# Designing an antibody against ferredoxin:thioredoxin reductase

The target is ferredoxin:thioredoxin reductase from the Asgard group, possibly one domain of it.

Target sequence (residues written without a prefix): MKEKTAEDVSKYVKQVADKRGWILHPNDDGTLDMLVDGLKDYYNRVGYFNCPCRDSYEDMKFDRDIMCPCDYAQPDIDEFGRCYCALFLDPDFDFKVEIEMIPERRPEEKW

Starting antibody Fv (heavy chain H: and light chain L:, each numbered sequentially): VH: QVQLQQSGPDVVRPGVSVKISCKGSGYPLILYTIHWVKQSHAKSLEWIGVISPSRDKAKYNQKFKGKAAITVDKSSSTAYLELARLTSEDSAIYYCASLNPFLDMSYWGQGTSVTVSS VL: DIVLTQSPATLSVTPGDSVSLSCRASQTVRSKLHWYQQKSHESPRLLIKYVSQRLSGIPSRFSGSGSGTDFTLSINSVETEDFGMYFCQQDRRHITTFGAGTKLELK

Computed backbone of the complex, before any changes:
């Protein structure tokens, strides 16, 4: 397994956002750096990208739906303007609105 | 500067209930996922359960089902632990904690002492 | 339920001693084993996450090791501020348990 740098992960999430028509969370307060560092450390330890804001089973079979970008990202962005961890946003996301937690789409049995 | 502020100590009689609050602040992006932990006189830590405003249901340690009820008020960023039908065995310090090791988050409230006295 | 067994219950040492604290899980916790310190009259503090990863600001004299079911917290050259309780914690499968703790105290 090839170790990834923060730059590698930054590039990856930018490519995902560009391909899907999303934008990344602004890094005004270091939030993007925090998410990128978490994704990098997790990948280098476990071997895949997991949602930073959901518990991992550390088993790809159980975590496939929450591998970043997760299966729930597009519906969440369509409905709420953001994915669960707010890494990916709708291009028109209004940052003047207080960021609230969004409802969990993951089936309850996988909580 | 994430902070979790808990309600003050309670001294109660057996058989009643108590409700402890845990108010969070300093979270522009942190998911408000709150764990509750009991620390008994013997210093041991027992996990009670966890709640997130993103999920309709708290998840509990089986030992505390029927004893503990965990809720959250999204609008005030406050989680609650209610303990029912108190006995002397419920006398302990109760902590709330926001834990996400993935993102290096380990924030603990100051603890709330509950004393059940006959 | 996964049971975490910590040993010894109490460890009496002189500053400068090197010590190892044991945590054994009743079933594999993969890498989801974490270590906390709790000093007198304080809330617990996360020292080491995922077996061996020190949090920022934790002195390098603390290290974690192990795999599967057997885990160790090592403190190389104990300092006076290190006395207190040490707990292991697992969160495999979204269920959290703690060990009963090891008390590190001045001899």
């Amino acid at each position: 397994m090839k170790e990834k740098t923060a730059e590698d992960v930054s590039k990856y999430v930018k490519q995902v956002a560009d391909k899907r028509g999303w934008i990344l969370h602004p890094n005004d307060d270091g939030t993007l750096d925090m998410l990128v560092d978490g994704l990098k450390d997790y990948y280098n330890r476990v071997g895949y990208f997991n949602c930073p804001c959901r518990d991992s089973y550390e088993d790809m079979k159980f975590d496939r739906d929450i591998m970043c970008p997760c299966d729930y990202a597009q519906p969440d962005i369509d409905e709420f303007g953001r994915c669960y961890c707010a890494l990916f946003l709708d291009p028109d996301f209004d940052f003047k609105v207080e960021i609230e937690m969004i409802p969990e789409r993951r089936p309850e049995e996988k909580w | 500067q994430v902070q979790l502020q808990q309600s003050g100590p309670d001294v109660v009689r057996p058989g009643v209930s108590v409700k402890i609050s845990c108010k969070g602040s300093g979270y522009p992006l942190i998911l408000y996922t709150i764990h509750w932990v009991k620390q008994s006189h013997a210093k041991s830590l027992e996990w009670i359960g966890v709640i997130s405003p993103s999920r309709d249901k708290a998840k509990y340690n089986q030992k505390f089902k029927g004893k503990a009820a965990i809720t959250v008020d999204k609008s005030s960023s406050t989680a609650y632990l209610e303990l029912a039908r108190l006995t002397s065995e419920d006398s302990a310090i109760y902590y709330c904690a926001s834990l996400n090791p993935f993102l290096d988050m380990s924030y603990w409230g100051q603890g709330t002492s509950v004393t059940v006295s006959s | 339920d996964i049971v975490l067994t910590q040993s010894p219950a109490t460890l009496s040492v002189t500053p400068g001693d090197s010590v190892s604290l044991s945590c054994r899980a009743s079933q594999t916790v993969r890498s989801k084993l974490h270590w906390y310190q709790q000093k007198s009259h304080e809330s617990p503090r996360l020292l080491i996450k995922y077996v061996s990863q020190r949090l920022s600001g934790i002195p390098s004299r603390f290290s974690g090791s192990g795999s599967g079911t057997d885990f160790t917290l090592s403190i190389n050259s104990v300092e006076t501020e290190d006395f207190g309780m040490y707990f292991c914690q697992q969160d495999r499968r979204h269920i959290t348990t703690f060990g009963a703790g090891t008390k590190l105290e001045l001899k």

Every structure and binding outcome here comes from prediction, and none has been measured.

## 1. H:Arg55Asn

Predicted binding affinity following H:Arg55Asn turns out much lower. In CDR-H2, the arginine forms a salt bridge with the target's Glu104 and lies against Trp111. Asparagine, shorter and neutral, only grazes them, and hydrogen bonds from H:Ser54, H:Lys59 and L:His94 to the target backbone also disappear. The arginine's reach and charge probably steady this whole region, so the starting design stays.

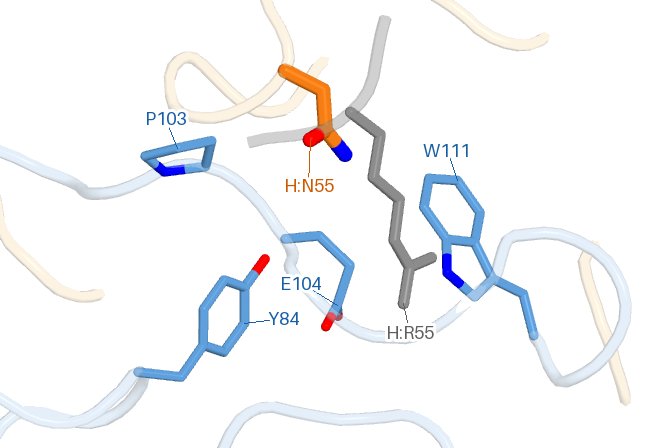
H:Arg55Asn near target Glu104 and Trp111, with the old side chain gray, the new one orange and target residues blue. Each close-up shows one of several predicted models, with close polar atoms joined by dashes; the discussion ignores those that don't recur across predictions.

## 2. H:Leu29Pro, H:Tyr32Lys, H:Pro53Asp, H:Arg55Thr

Summary for H:Leu29Pro, H:Tyr32Lys, H:Pro53Asp and H:Arg55Thr: a predicted setback. In CDR-H1, the proline keeps the contact with target Ile99, adds His25 and hydrogen-bonds to Arg82 through its backbone. H:32 and H:53 meet Met101 much as before. Threonine still touches Trp111 but gives up the Glu104 salt bridge, a plausible cause given mutant 1, though simultaneous mutations prevent a firm assignment.

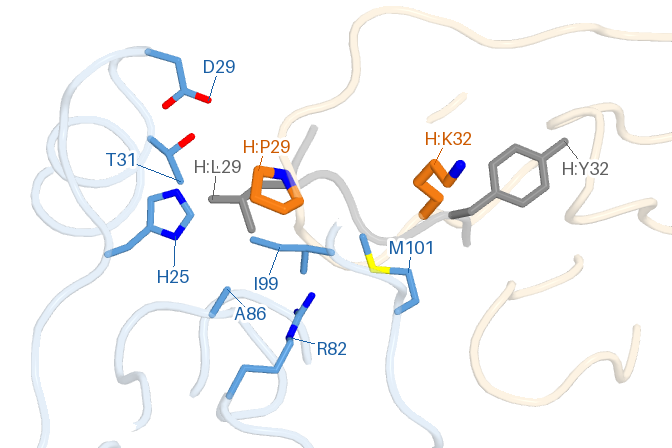
H:Leu29Pro and H:Tyr32Lys beside target His25, Arg82, Ile99 and Met101.

## 3. H:Leu31Ile

What H:Leu31Ile produces is tighter predicted binding. The CDR-H1 leucine only brushes target Cys53, while isoleucine also comes near Arg82, Tyr84 and Met101. Branching closer to the backbone may help shape the loop, but such faint contacts do not really explain the gain. This becomes the best design so far.

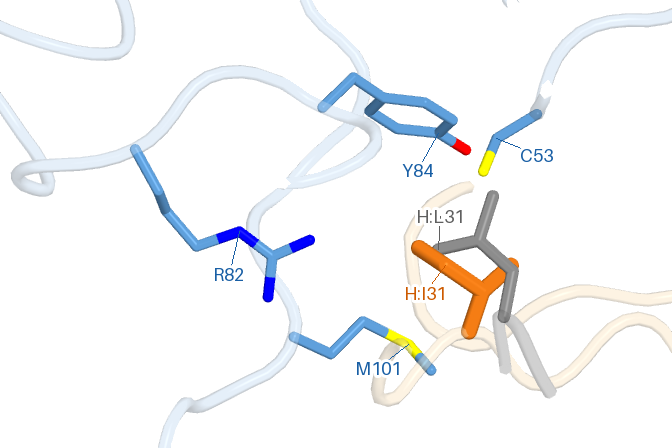
H:Leu31Ile among target Cys53, Arg82, Tyr84 and Met101.

## 4. H:Ile30Phe, H:Tyr32His, H:Lys57Ala, H:Phe102Gln

Together, H:Ile30Phe, H:Tyr32His, H:Lys57Ala and H:Phe102Gln leave the antibody a stronger binder in the model. H:Phe30 packs against the target's helical Thr31 and Met34, where isoleucine had no firm contact, and H:His32 rests on Cys53 and Tyr84, where tyrosine met Met101. H:Ala57 gives up a salt bridge to Glu108.

In CDR-H3, H:Gln102 loses phenylalanine's contact with Leu39 but still lies against Gly38, Tyr42 and Pro52. Its amide adds hydrogen bonds to Asn50 and the Gly38 backbone, which suggests that this pocket welcomes a polar tip. No single mutation can be credited, and all four are carried forward.

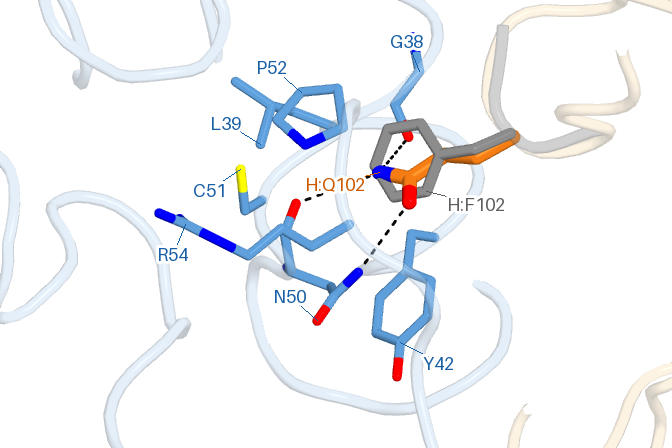
H:Phe102Gln with target Gly38, Leu39, Tyr42, Asn50 and Pro52.

## 5. H:His32Asn, L:Ser31Tyr, L:Lys49Arg, L:Tyr50His

After H:His32Asn, L:Ser31Tyr, L:Lys49Arg and L:Tyr50His, computed affinity is far lower. H:Asn32 loses the packing on target Cys53 and Tyr84. In CDR-L1, the bulky L:Tyr31 leans on Arg45 and Glu58, giving up serine's side-chain hydrogen bonds for a backbone one to Glu58. The framework residue L:Arg49 gains a salt bridge to Asp41, and L:His50 a hydrogen bond to Arg45, but these apparently cannot offset the losses.

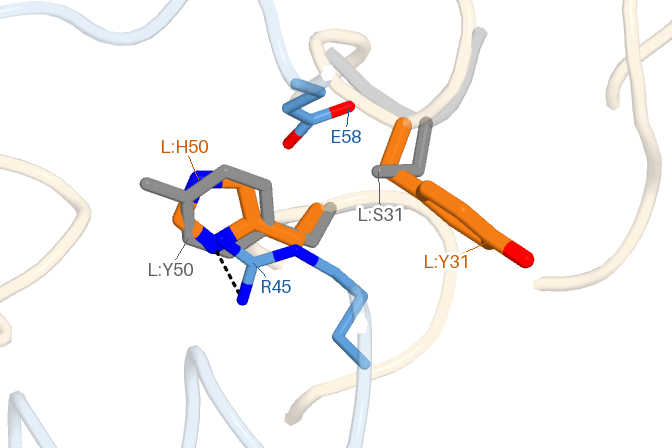
L:Ser31Tyr and L:Tyr50His beside target Arg45 and Glu58.

## 6. H:Phe30Asn, H:Val50Tyr, L:Tyr50Asn, L:Arg93Lys

Summary for H:Phe30Asn, H:Val50Tyr, L:Tyr50Asn and L:Arg93Lys: a large setback in the prediction. H:Asn30 leaves target Thr31 and Met34 to hydrogen-bond with Arg82 and touch Met101. H:Tyr50 loses valine's contact with Trp111, L:Asn50 stays against Arg45, and L:Lys93 loses a faint contact with Tyr57. Reduced hydrophobic packing by the heavy chain is a likely contributor.

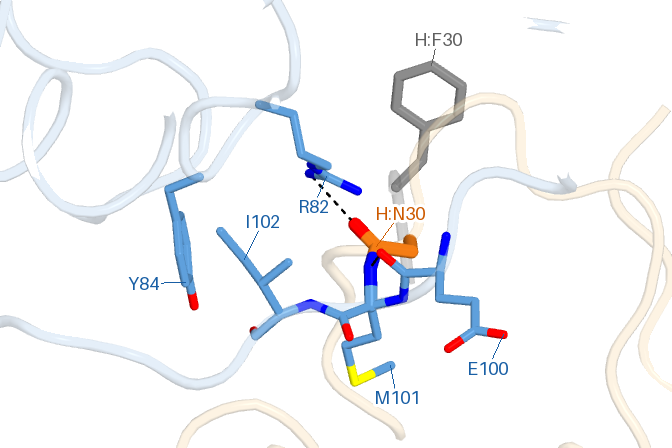
H:Phe30Asn near target Arg82, Tyr84 and Met101, with the old binder overlaid on the new pose.

## 7. H:Leu103Val

H:Leu103Val produces essentially unaltered predicted binding. The CDR-H3 leucine covers target Met34, Leu35 and Pro52, whereas the shorter valine reaches only Met34. The site seems to tolerate a smaller aliphatic side chain, but with nothing gained, leucine stays.

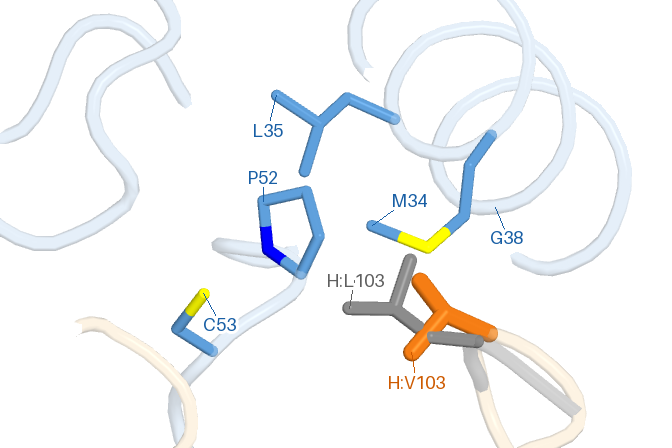
H:Leu103Val facing target Met34, Leu35 and Pro52.

## 8. H:Leu29Ile, H:Asn100Leu, L:Arg30Asn, L:Ser31Asp

H:Leu29Ile, H:Asn100Leu, L:Arg30Asn and L:Ser31Asp leave the antibody about equally good in the model. H:Ile29 keeps target Arg82 and Ile99 but loses Ala86. H:Leu100 exchanges a hydrogen bond to the Pro52 backbone for packing on Cys53, and L:30 remains peripheral. In place of serine's hydrogen bonds, L:Asp31 forms a salt bridge with Arg45 while sitting near the similarly charged Glu58. Gains and losses may cancel, and mutant 4 remains the best design so far.

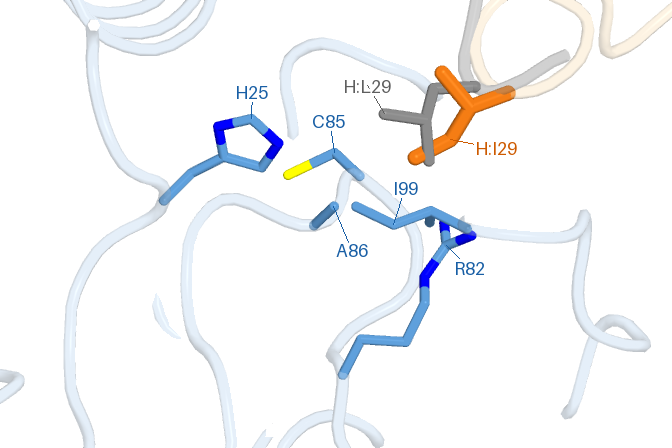
H:Leu29Ile beside target Arg82, Ala86 and Ile99.

## 9. H:Ser54Asn, H:Met105Asp, L:Ser31Lys, L:Arg93His

Expected affinity following H:Ser54Asn, H:Met105Asp, L:Ser31Lys and L:Arg93His turns out much lower. H:Asn54 keeps its backbone pairing with target Glu104 but swaps the hydrogen bond to Tyr84 for one to the Ile102 backbone. The other new residues make no stable contact: H:105 lets go of Met34, L:31 of Arg45 and Glu58, and L:93 of its light touch on Tyr57. A long, positive lysine plausibly fits poorly beside Arg45, though its effect is not isolated.

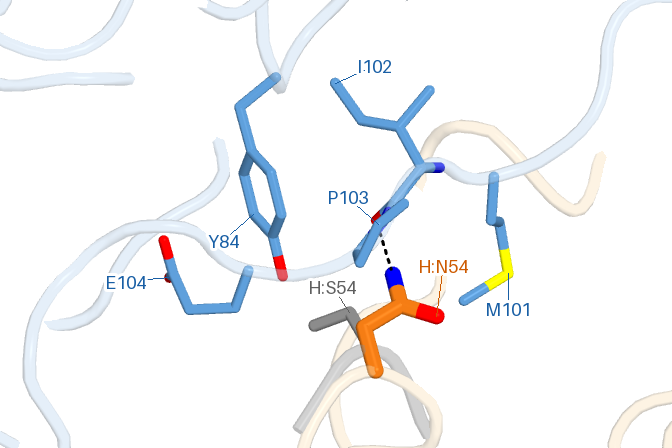
H:Ser54Asn with target Tyr84, Ile102 and Glu104.

## 10. H:Pro101Tyr, H:Met105Gln, L:Ser31Thr

Summary for H:Pro101Tyr, H:Met105Gln and L:Ser31Thr: a predicted improvement. L:Thr31 keeps the hydrogen bonds to target Arg45 and Glu58, packs against Arg45 and adds a backbone hydrogen bond to Glu58. Threonine offers serine's hydroxyl plus a methyl group, which may make a snugger fit. Nearby, L:Arg92 gains a bond to the Tyr57 backbone.

H:101 has no lasting target contact before or after, and H:Gln105 only grazes the Met34 that methionine packed against, but either could influence the shape of CDR-H3. All three mutations enter the best design so far.

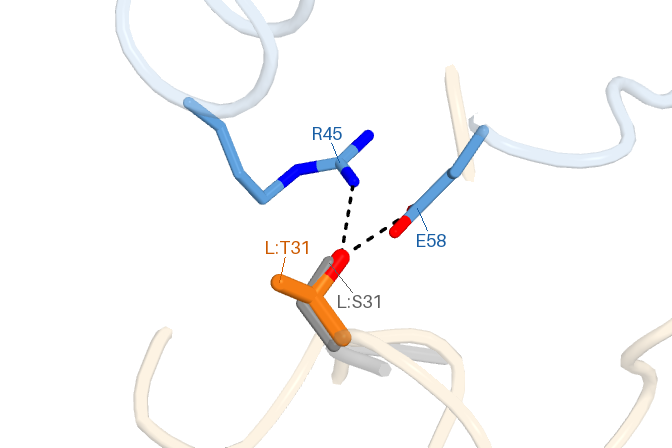
L:Ser31Thr with target Arg45 and Glu58.

## 11. H:Phe30Tyr, H:Ser54Ile, H:Ala57Pro, H:Gln102Glu

What H:Phe30Tyr, H:Ser54Ile, H:Ala57Pro and H:Gln102Glu produce is far weaker modelled binding. H:Tyr30 keeps target Thr31 and Met34 but loses Leu35, Cys53 and Cys85, which phenylalanine reaches in the best design so far. H:Ile54 loses the hydrogen bonds to Tyr84 and Glu104, H:Pro57 drifts out of contact, and the H:Arg55 salt bridge breaks. H:Glu102 trades its bonds to Gly38 and Asn50 for a salt bridge with Arg45. With several regions disturbed, the blame cannot be divided.

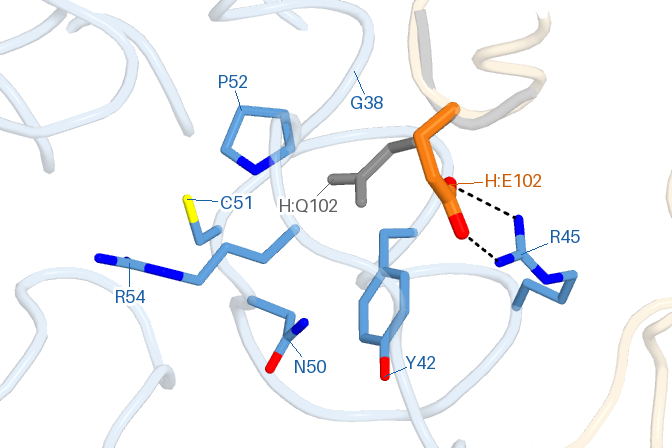
H:Gln102Glu among target Gly38, Tyr42, Arg45 and Asn50.

## 12. L:Thr31Asn

L:Thr31Asn leaves the antibody a weaker binder in the prediction. Asparagine makes none of threonine's hydrogen bonds to target Arg45 and Glu58, and the neighboring L:Arg30 also loses its hold on Glu58. Polarity alone seems insufficient here: a compact hydroxyl, able to donate and accept hydrogen bonds, probably suits this oppositely charged pair better.

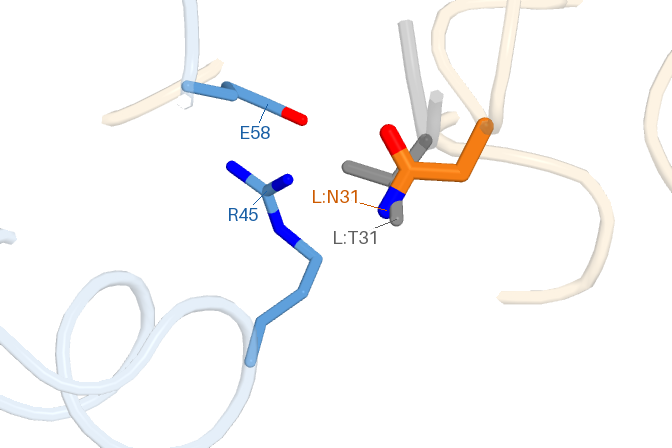
L:Thr31Asn beside target Arg45 and Glu58.

## 13. H:Gln102Ala

With H:Gln102Ala, predicted affinity turns out lower. Alanine only skims target Gly38 and Pro52, losing the packing on Tyr42 and the hydrogen bonds to Gly38 and Asn50. L:Gln53 gains a bond to Asp41, apparently too little to compensate. Since both bulk and polarity are removed, either could account for the drop.

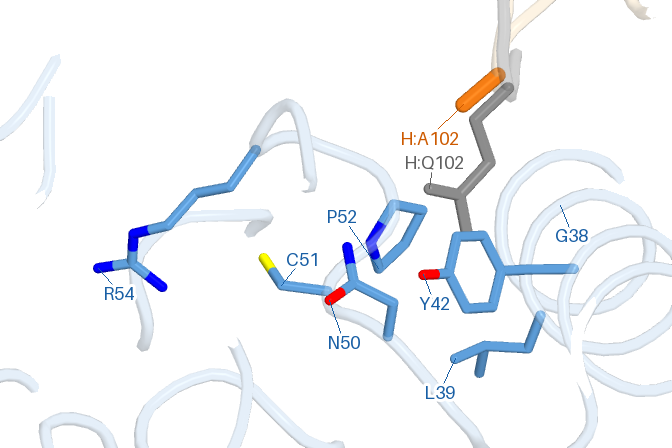
H:Gln102Ala near target Gly38, Tyr42, Asn50 and Pro52.

## 14. H:Gln102Ile

Summary for H:Gln102Ile: a computed setback. Isoleucine packs against target Gly38, Tyr42 and Pro52 just as glutamine does, but it cannot make the side-chain hydrogen bonds. Taken with alanine, this suggests that filling the pocket is only part of the job and that the amide itself contributes.

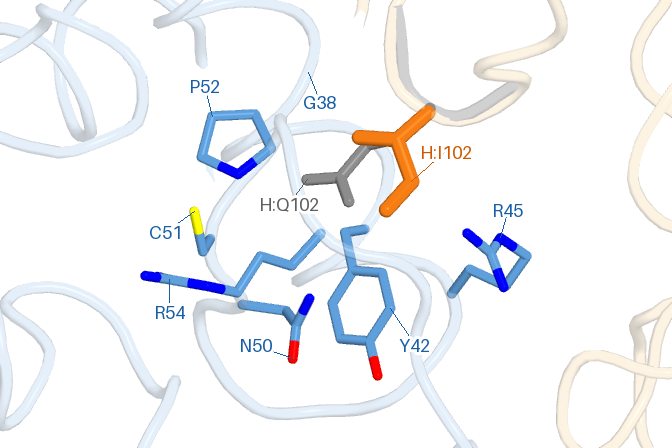
H:Gln102Ile against target Gly38, Tyr42 and Pro52.

## 15. L:Arg30Asp

L:Arg30Asp produces roughly unaltered binding in the model. The CDR-L1 arginine lies against target Glu58 and hydrogen-bonds to its backbone. Aspartate loses both interactions and puts a negative charge nearby. The contacts do not explain why this costs so little, although solvent at the rim of an interface can screen charges. Arginine is retained.

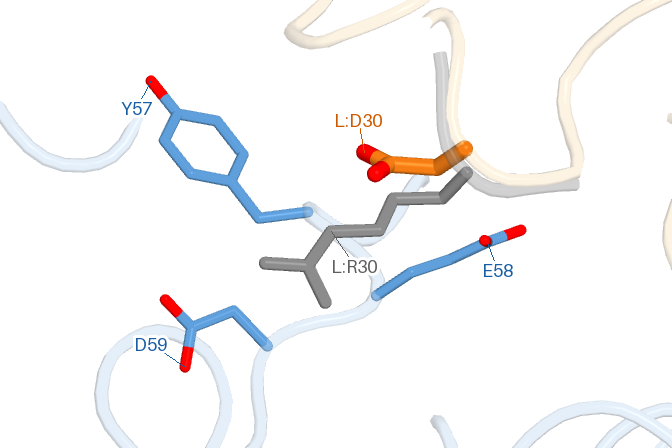
L:Arg30Asp near target Tyr57, Glu58 and Asp59.

## 16. H:Leu103Phe

H:Leu103Phe leaves the antibody a weaker predicted binder. The ring keeps target Met34 and Pro52 but exchanges Leu35 for Cys53. Meanwhile, H:His32 loses its own contact with Cys53, and H:Asn100 its hydrogen bond to the Pro52 backbone. Since valine is tolerated despite also losing Leu35, crowding of neighbors is the likelier problem.

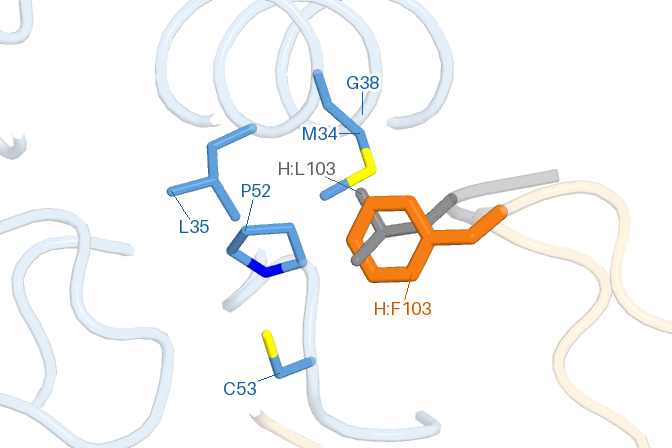
H:Leu103Phe among target Met34, Leu35, Pro52 and Cys53.

## 17. H:Phe30Met, H:Val50Tyr, H:Leu103Val

Modelled affinity following H:Phe30Met, H:Val50Tyr and H:Leu103Val turns out lower. H:Met30 keeps target Met34, Leu35 and Cys53 but misses Thr31 and Cys85. H:Tyr50 now packs and hydrogen-bonds with Trp111, while H:Ser52 loses contact with it. H:Val103 again reaches only Met34. Valine alone is neutral in mutant 7, so suspicion falls on the other mutations, or on shrinking two side chains over the same hydrophobic patch.

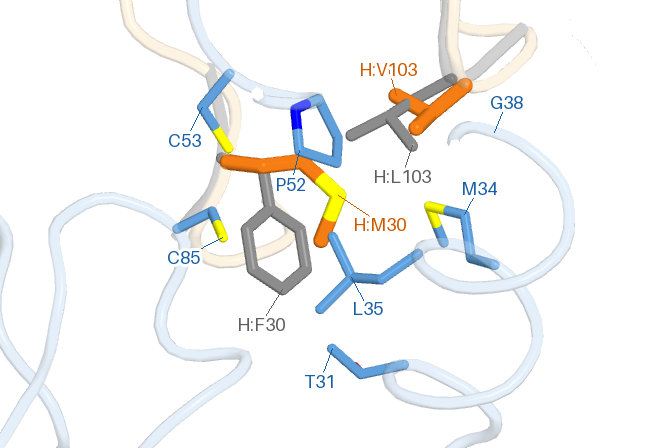
H:Phe30Met and H:Leu103Val beside target Thr31, Met34, Leu35, Cys53 and Cys85.

## 18. H:Gln102Glu

Summary for H:Gln102Glu alone: a setback in predicted binding. Glutamate forms a salt bridge with target Arg45 but abandons the hydrogen bonds and packing around Gly38, Tyr42, Asn50 and Pro52. It has nearly glutamine's shape, yet its carboxylate cannot donate hydrogen bonds to backbone carbonyls, which probably explains the difference. The drop is smaller than in mutant 11, so the other mutations there likely add to the damage.

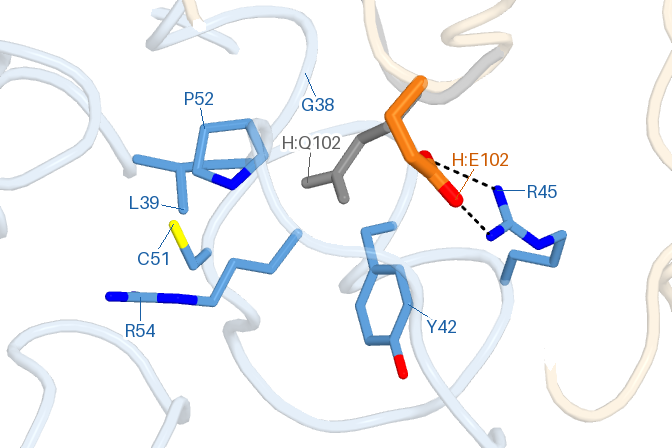
H:Gln102Glu with target Gly38, Tyr42, Arg45 and Pro52.

## The best design overall

Mutant 10 is the best design, with a confidently modelled interface and much stronger predicted binding than the starting antibody. It carries H:Ile30Phe, H:Leu31Ile, H:Tyr32His, H:Lys57Ala, H:Pro101Tyr, H:Phe102Gln, H:Met105Gln and L:Ser31Thr.

Final sequence: VH: QVQLQQSGPDVVRPGVSVKISCKGSGYPLFIHTIHWVKQSHAKSLEWIGVISPSRDAAKYNQKFKGKAAITVDKSSSTAYLELARLTSEDSAIYYCASLNYQLDQSYWGQGTSVTVSS VL: DIVLTQSPATLSVTPGDSVSLSCRASQTVRTKLHWYQQKSHESPRLLIKYVSQRLSGIPSRFSGSGSGTDFTLSINSVETEDFGMYFCQQDRRHITTFGAGTKLELK

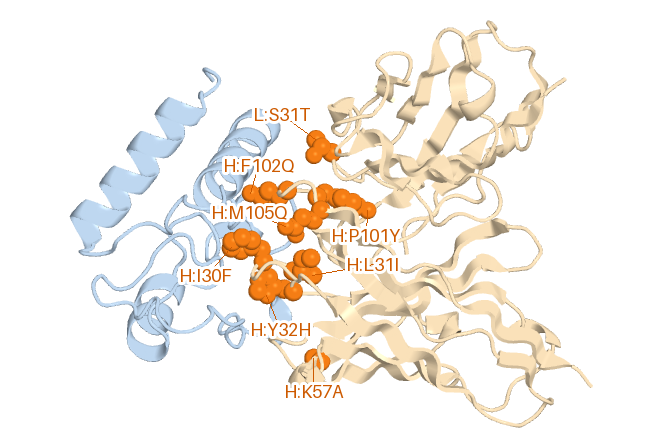
The final complex, with the target pale blue, the binder pale orange and side chains that differ from the start as orange spheres.

## What this target wants from a binder

Single mutations give the firmest guidance. The predictions favor a long, positive arginine at H:55 to pair with target Glu104, and a neutral glutamine at H:102 to fill the pocket and bond with Gly38 and Asn50. At L:31 they favor a small hydroxyl side chain, threonine in the best design, bridging Arg45 and Glu58. H:103 does best with a modest aliphatic residue on Met34, and H:31 prefers isoleucine to leucine for reasons that remain unclear.

Combined mutations support, less certainly, phenylalanine at H:30 over the patch from Met34 to Cys85, histidine at H:32 against Cys53 and Tyr84, and serine at H:54 bonding to Tyr84. L:30 tolerates even a charge reversal.

The predictions discourage asparagine at H:55 or L:31, a bulky ring at H:103, and alanine, isoleucine or glutamate at H:102. More generally, they favor preserving well-placed hydrogen bonds and close packing over exchanging them for a new salt bridge.